The surface this binder covered was built mostly from strands, edged by loops and a short stretch of helix, and it mixed greasy side chains with charged ones and exposed backbone. It belonged to a glycoside hydrolase family 95-like protein from Paenibacillus chitinolyticus, possibly as a single domain. Nothing was tested at the bench: all structures and binding effects were predictions.

Target sequence: MLLQSQEGMLDLLPALPSAWPSGRVKGLRARGGYEADLEWERGLLTAGRVAASAAGTLRIGYKLPFTACLDGKKAAGKSGFSEPCGLYVTDIEHEAHAVVEIRL

Starting binder, a 123-residue nanobody: QVQLVESGGGLVQAGGSLRLSCTASGRIDNNFTLAWFRQAPGKERDRVSAIFLAGGLTWYHDSVKGRFTISRDNAKNTVYLQMNSLKPEDTAVYYCAAIKIDLWAGAKNKVYWGQGTQVTVSS

Structure prediction before any mutation:
């Protein structure tokens, strides 16, 4: 399955911290069959997990460097800074029902 | 489209209680945050409380923690704000908001506002 540029990138911590500096959400859905659990404190992500229902390539972005771990042990994606996005970014190829964990 | 109707405002003496209700019509799914804001005369609209529907976590502004409680009745598509130990400083128009969260970069959260309900706390 090919990553489509039109689908864009998941931003692990969108505008939620500007209104609510700490919080957590579970089961937040995104297009493409993704579901995210996010925790943050003082405007910074403390835990992140993205579940995929279908196979694909997921682009993930965040304002600080991070590592994405696929299904525990299979692969890690180290983020790199993307000037056009203004975020640290990585692409993760995954199977259906994969889980991507974010390590900071 | 989402429409929001607030009710339950009124005049109350300091130390008293009020319960605000906000009923939503239209589609509200798990990607919404339901929130209360307030705007006092001469001031900008400010956050009061929120409930994140994904996971059910609640948030409170420090000025209302311990006095206000946000809750939801999914069957009635209604969110409540229980306001106890009211102070004159709580006097404001209270607005309900429904905020649809989109995680894809470049997307804007879509915000729906109610018309507001007046709360007046006399000393």

Numbering ran sequentially along each chain, without an antibody scheme. Every mutation was in the binder, and each variant was compared with the baseline, the best design up to that point.

## Variant 1

Gly55→Lys, Leu57→Thr and Asp102→Gly were predicted to weaken the interaction greatly. In CDR2, Gly55 had made a backbone hydrogen bond with target Lys26, and Leu57 had rested on target Gly23 and Arg24; Asp102 in CDR3 had no lasting partner. No reliable complex emerged, so the cause stayed open.

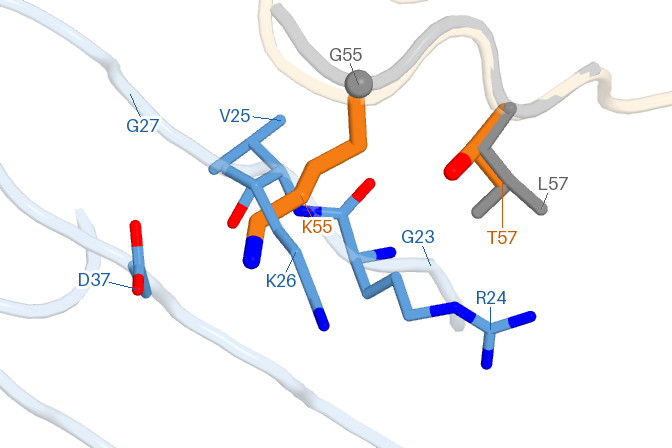
Leu57→Thr and Gly55→Lys, laid onto the earlier pose near target Arg24 and Lys26, with old side chains gray, new ones orange and the target blue. Here and below, any dashes link polar atoms that lie close in one sampled model; the description keeps to bonds found in a majority of the models.

## Variant 2

For Ala50→Leu, Gly55→Leu, Ile99→Ser and Ala105→Lys, the predicted outcome was a large loss of affinity. Ala50 and Ile99 had both touched target Trp20, and Ala105 had bonded to the backbone of target Met9. Crowding that tryptophan from one position while withdrawing hydrophobic cover from another may have hurt, but the model found no dependable placement.

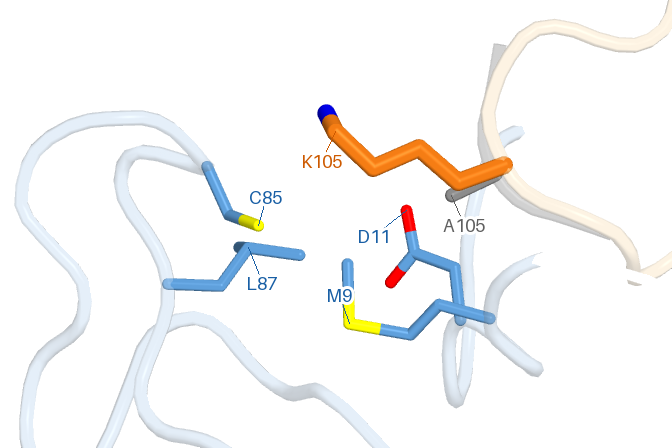
Ala105→Lys beside target Met9, Asp11, Cys85 and Leu87.

## Variant 3

Thr33→Ile, Lys100→Glu and Trp104→Asn left the nanobody a stronger predicted binder. Ile33 in CDR1 kept the contact with target Trp20, offering a greasier partner than threonine, while position 100 stayed off the interface. Trp104 had spread over target residues 7 to 10, Ala30, Arg31 and Tyr34; asparagine reached only Arg31. The contacts did not explain the gain, and no single mutation could claim it. All three entered the baseline.

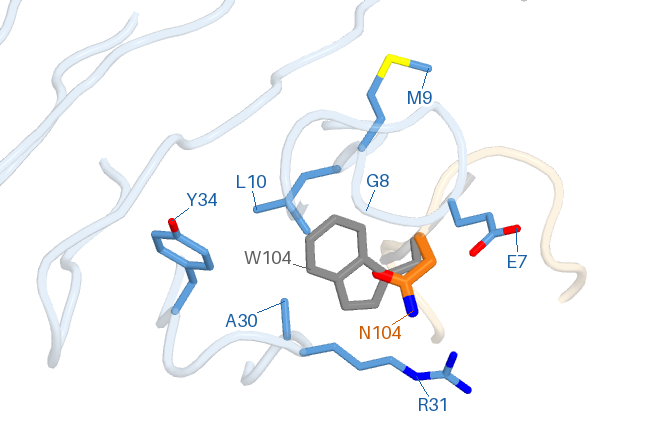
Trp104→Asn among target Met9, Leu10, Arg31 and Tyr34.

## Variant 4

For this binder, Asp102→Glu with Ala105→Pro hindered predicted binding. Proline still touched target Met9 but, having no amide hydrogen, lost alanine's backbone bond to it, a plausible cause. Glu102 gave up faint contacts with target Pro14 and Arg31, and the binder's Asn104 also left Arg31.

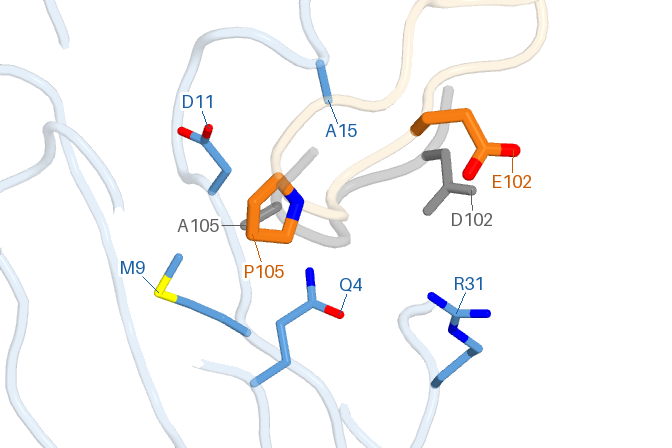
Ala105→Pro and Asp102→Glu near target Met9, Asp11 and Arg31.

## Variant 5

The Phe52→Leu, Ala105→Arg variant was expected to bind about as tightly as the baseline. Leu52 in CDR2 kept target Trp20 and Val25 but lost Trp40, and Arg105 traded the Met9 bond for a graze of target Gln6. The binder shifted, losing hydrogen bonds to target Ala19 and Lys26, while its Asp29 paired with target Arg29 and its Leu57 reached both tryptophans. These exchanges perhaps cancelled, and the baseline stood.

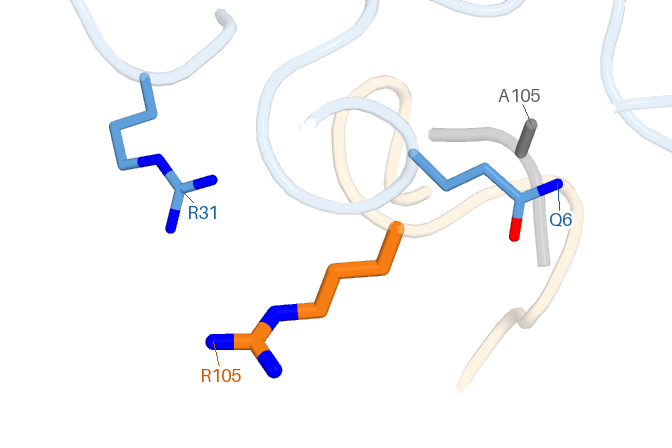
Ala105→Arg near target Gln6 and Arg31, with the old binder laid onto the new pose.

## Variant 6

On Asn104→Trp with Ala105→Arg, the computed verdict was an improved binder. The restored tryptophan covered target Gly8, Met9, Leu10, Ala30, Arg31, Tyr34 and Leu58, and hydrogen-bonded to the backbone of Arg31. Arg105 kept the Met9 bond and added target Leu87, a salt bridge with Asp11 and a hydrogen bond to the Cys85 backbone.

The pose moved too: the binder's Arg47 left target Ala19, while its Asp29 and Asn30 engaged target Arg29 and Lys26. Arginine had made none of these contacts in the previous variant, so the large ring next door may have helped position it. Both mutations were kept.

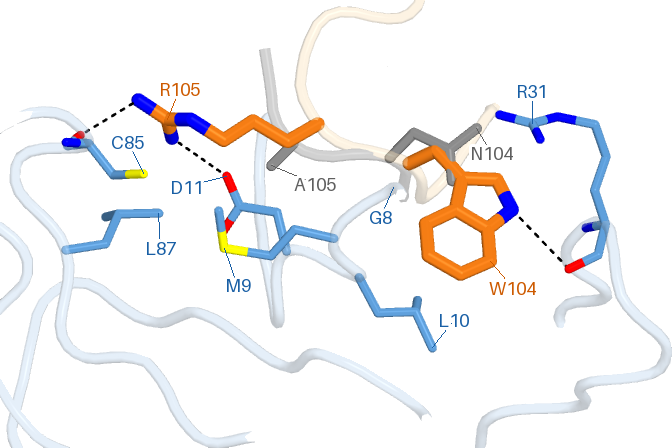
Asn104→Trp and Ala105→Arg with target Met9, Asp11, Arg31, Cys85 and Leu87.

## Variant 7

The thing to know about Ala54→Gln, Leu57→Phe, Leu103→Pro and Arg105→Leu was that they sharply weakened the modelled interaction. Leu103 had lain against target Pro14, Leu28 and Ala30 while bonding backbone to backbone with Asp11. Proline could not donate such a bond, and leucine at 105 could not form a salt bridge. Without a trustworthy pose, these remained suspicions.

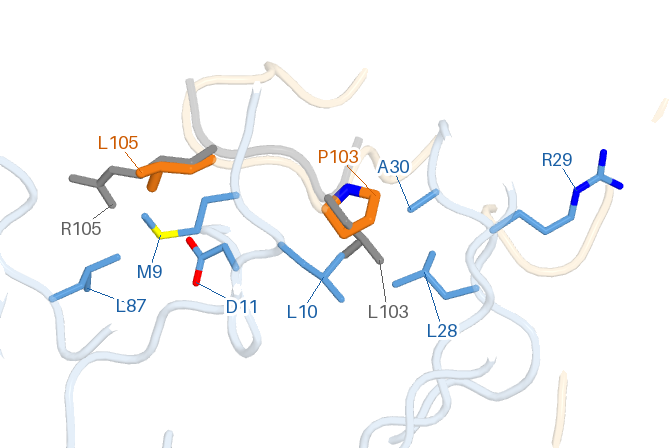
Leu103→Pro and Arg105→Leu near target Met9, Asp11, Leu28 and Leu87.

## Variant 8

Ile51→Phe with Phe52→Leu gave no clear change in predicted affinity. Position 51 only brushed target Trp20 either way. Leu52 held target Trp20 and Val25 while releasing Leu16 and Leu28, suggesting that the aromatic ring was dispensable. The pair was not adopted.

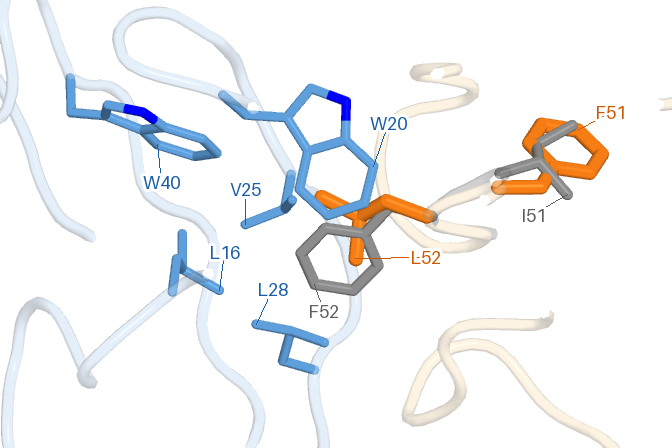
Phe52→Leu and Ile51→Phe beside target Leu16, Trp20, Val25 and Leu28.

## Variant 9

Phe52→Leu with Val111→Thr left an about equally good binder in the model. This time Leu52 retained target Leu16 as well as Trp20 and Val25, though the binder's Asn30 lost its bond to target Lys26. Position 111 in CDR3 had no regular contact before or after. The baseline stayed.

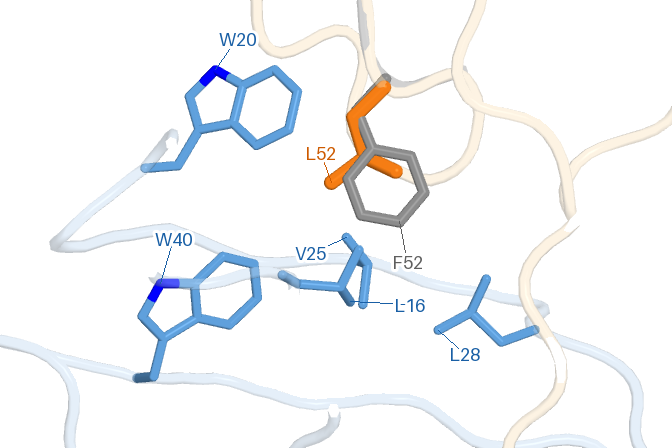
Phe52→Leu with target Leu16, Trp20, Val25 and Leu28.

## Variant 10

Phe52→Met with Leu103→Glu severely hindered predicted binding, and no convincing complex was found. Since position 52 had tolerated another nonpolar residue, glutamate was the likelier culprit: it would have put a charge among target Pro14, Leu28 and Ala30, with little to repay the loss of water.

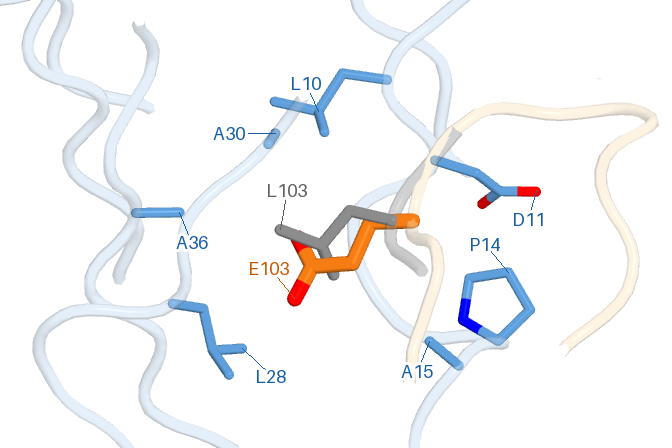
Leu103→Glu among target Asp11, Pro14, Leu28 and Ala30.

## Variant 11

With Leu57→Arg and Leu103→Phe, the variant was predicted to bind far less tightly than the baseline. Arg57 abandoned target Trp20 and Trp40 for Arg24, a residue of like charge. Phe103 kept the bond to target Asp11 but exchanged Pro14 for Leu38, and the binder's Phe52 slid from target Leu16 and Leu28 to Trp40. Either lost hydrophobic cover or an oversized ring could have been responsible.

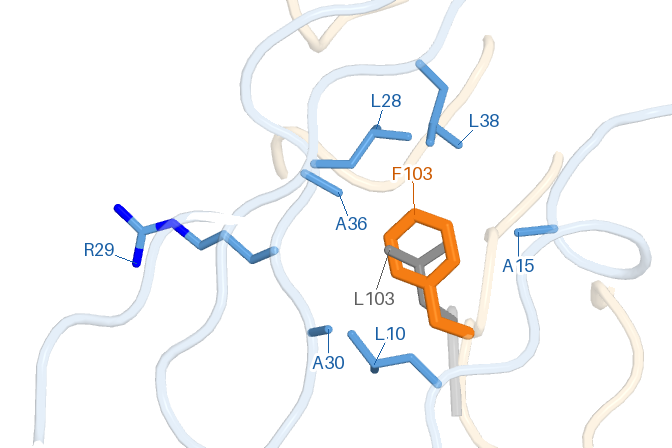
Leu103→Phe near target Leu28, Ala30 and Leu38.

## Variant 12

For Asn31→Lys, Trp59→Ser, Leu103→Trp and Trp104→Ile, the modelled verdict was a badly impaired binder. Asn31 had bonded to the backbone of target Arg29, and Trp59 had covered target Ala19 and Trp20. With both CDR3 hydrophobic anchors also altered and no credible pose, the damage could not be apportioned.

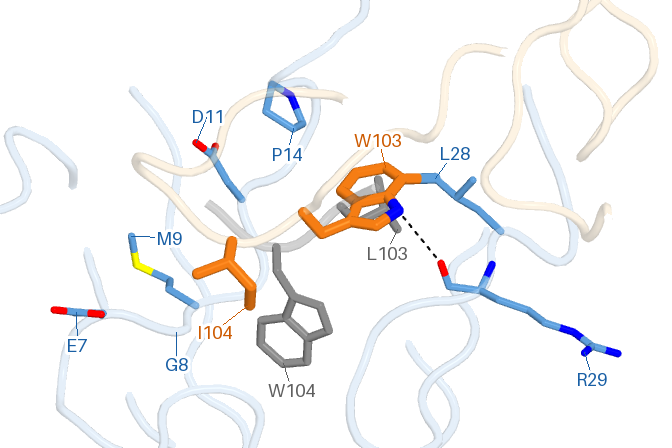
Leu103→Trp and Trp104→Ile near target Met9, Asp11, Pro14 and Leu28.

## Variant 13

Ile51→Pro and Leu103→Arg were computed to weaken the interaction drastically, leaving its geometry uncertain. Arginine would have brought a long, charged chain into leucine's nonpolar niche. Ile51 had hardly met the target, but proline there might have distorted the start of CDR2.

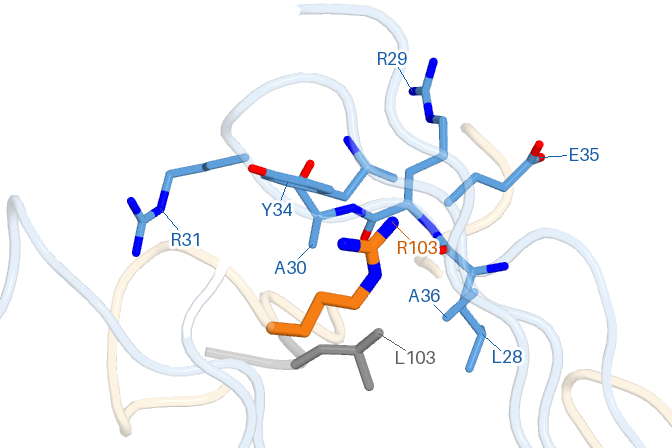
Leu103→Arg, laid onto the earlier pose near target Leu28, Ala30 and Tyr34.

## Variant 14

For Asp29→Tyr, Ile51→Phe, Phe52→Leu and Lys110→Ile, the prediction was a gain of affinity. Tyr29 in CDR1 replaced a salt bridge to target Arg29 with packing against it, as aromatic rings often do with arginine. Leu52 held target Leu16, Trp20 and Val25, while positions 51 and 110 made no lasting contact. The mutations at 51 and 52 had been neutral in variant 8, which pointed toward Tyr29 or Ile110 without separating them. All four joined the baseline.

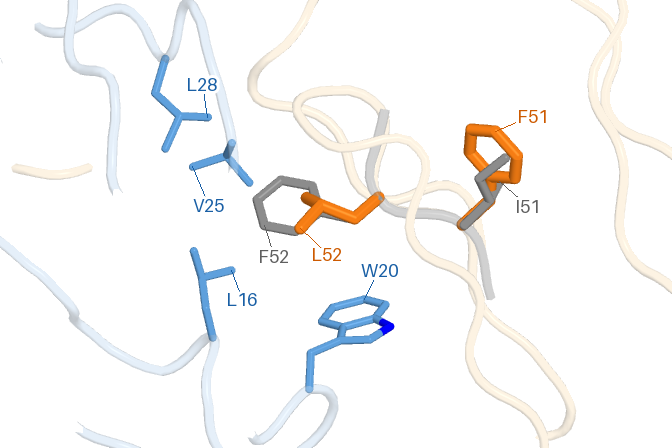
Phe52→Leu and Ile51→Phe with target Leu16, Trp20 and Val25.

## Variant 15

Thr58→Pro, Ile101→Leu and Arg105→Ser left a much weaker predicted binder, with no settled pose. Thr58 had bonded through its backbone to target Trp20, and Ile101 had only skimmed target Leu16. Serine was probably too short to reach target Cys85 and Leu87 as arginine had, although alanine had served at 105 earlier, so length alone was an incomplete explanation.

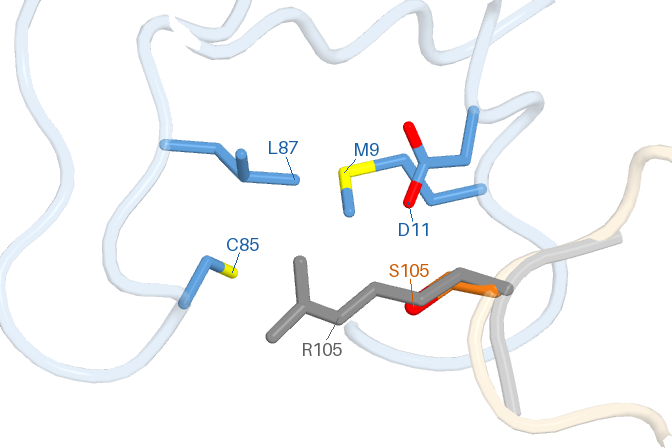
Arg105→Ser near target Met9, Cys85 and Leu87.

## Variant 16

Ala54→Ile with Thr58→Leu strongly hindered modelled binding. Ile54 touched target residues 25 to 28, but alanine's backbone bond with Lys26 disappeared. The binder's Asn30 also lost target Lys26, and its Leu52 lost target Val25, whereas Leu58 preserved the bond to target Trp20. The branched side chain seemed to have wedged CDR2 away from the strand.

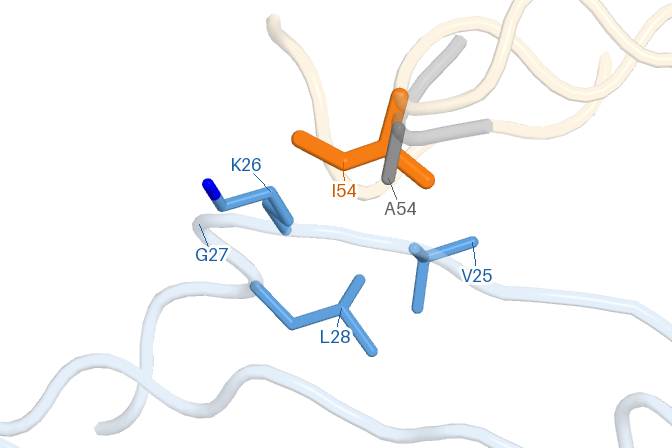
Ala54→Ile against target Val25, Lys26, Gly27 and Leu28.

## Variant 17

The Ile33→Asp, Ala50→Gly variant was expected to bind far less tightly than the baseline. Both original residues had leaned on target Trp20. The model could not place the variant reliably, but a carboxylate beside that ring and a missing methyl group would plausibly have spoiled its nonpolar surroundings.

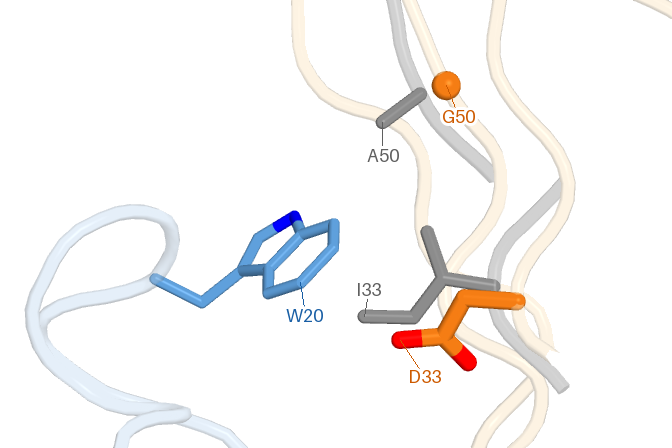
Ile33→Asp and Ala50→Gly, laid onto the earlier pose beside target Trp20.

## Variant 18

On Asn31→Asp, Ala54→Glu and Asp102→Ile, the predicted verdict was a heavily impaired binder, without a well-defined complex. Aspartate lacked the side-chain donor of Asn31, which had bonded to the backbone of target Arg29. Glutamate brought bulk and charge toward target Val25 and Leu28, and isoleucine removed the salt bridge that Asp102 by now made with target Arg31. Any of these might have contributed.

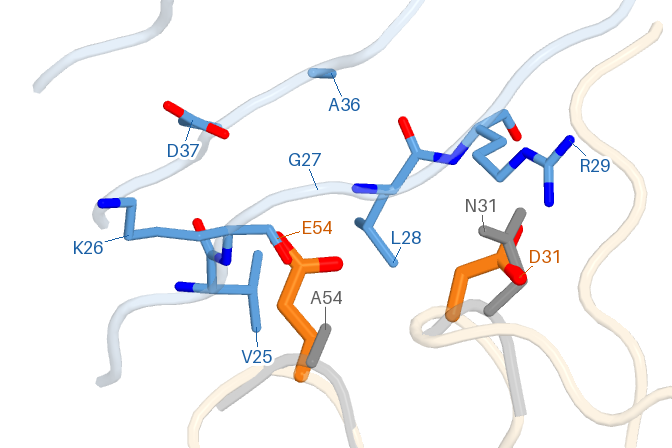
Ala54→Glu and Asn31→Asp, laid onto the earlier pose near target Val25, Lys26, Leu28 and Arg29.

## Variant 19

Tyr29→Asp, Thr58→Pro and Trp104→Asn weakened the predicted interaction. Asp29 regained its salt bridge with target Arg29, and Pro58 kept the bond to target Trp20. Asn104 held only target Arg31, surrendering tryptophan's broad footprint, while the binder's Leu57 and Leu103 lost target Trp40 and Leu10, respectively. The smaller footprint was a likely cost, though asparagine had been part of the gain in variant 3, so context may have mattered.

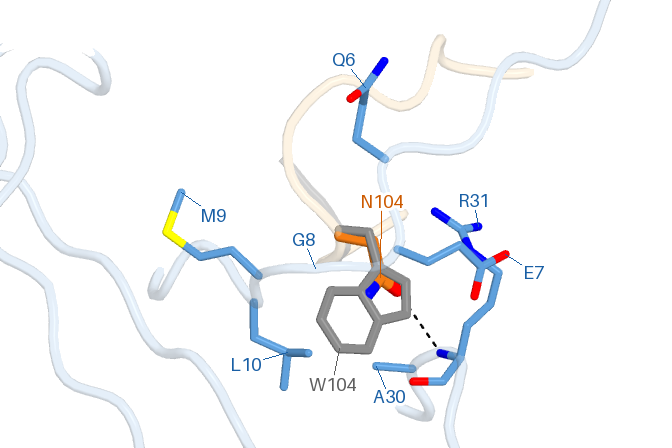
Trp104→Asn beside target Gly8, Met9, Leu10, Ala30 and Arg31.

## What this target wanted

The best design was variant 14, predicted to bind far better than the start, with a confidently modelled interface. It carried Asp29→Tyr, Thr33→Ile, Ile51→Phe, Phe52→Leu, Lys100→Glu, Ala105→Arg and Lys110→Ile.

Final sequence: QVQLVESGGGLVQAGGSLRLSCTASGRIYNNFILAWFRQAPGKERDRVSAFLLAGGLTWYHDSVKGRFTISRDNAKNTVYLQMNSLKPEDTAVYYCAAIEIDLWRGAKNIVYWGQGTQVTVSS

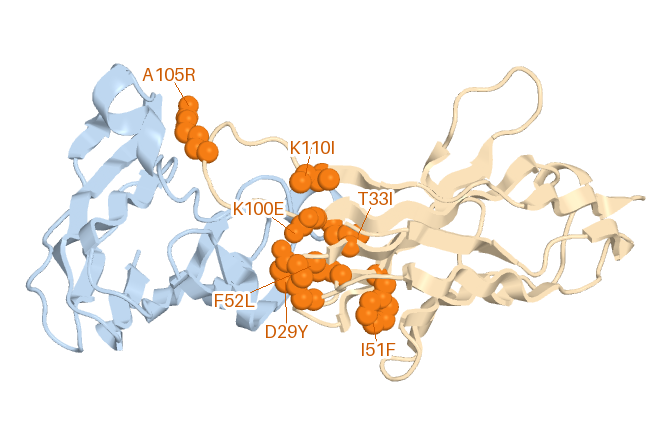
The whole final complex, with the target pale blue, the binder pale orange and side chains that differ from the start as orange spheres.

The predictions favored a nonpolar collar around target Trp20, supplied by the binder's Ile33, Ala50, Leu52, Leu57 and Trp59, with phenylalanine serving about equally at 52. Along the target's Val25 to Arg29, they favored a small residue at binder position 54, the hydrogen bonds of Asn30 and Asn31, and possibly an aromatic at 29.

In CDR3, the preferred arrangement was leucine at 103, tryptophan at 104 and arginine at 105, combining hydrophobic packing with backbone bonds to target Asp11 and Met9. The binder's Asp102 complemented target Arg31.

Most mutations came in groups, so the warnings were inferences. The predictions argued against charge at binder positions 33, 57 and 103, bulk at 54 and 55, larger rings at 103, and proline at 103 or 105, where the backbone needed to stay free to hydrogen-bond with the target.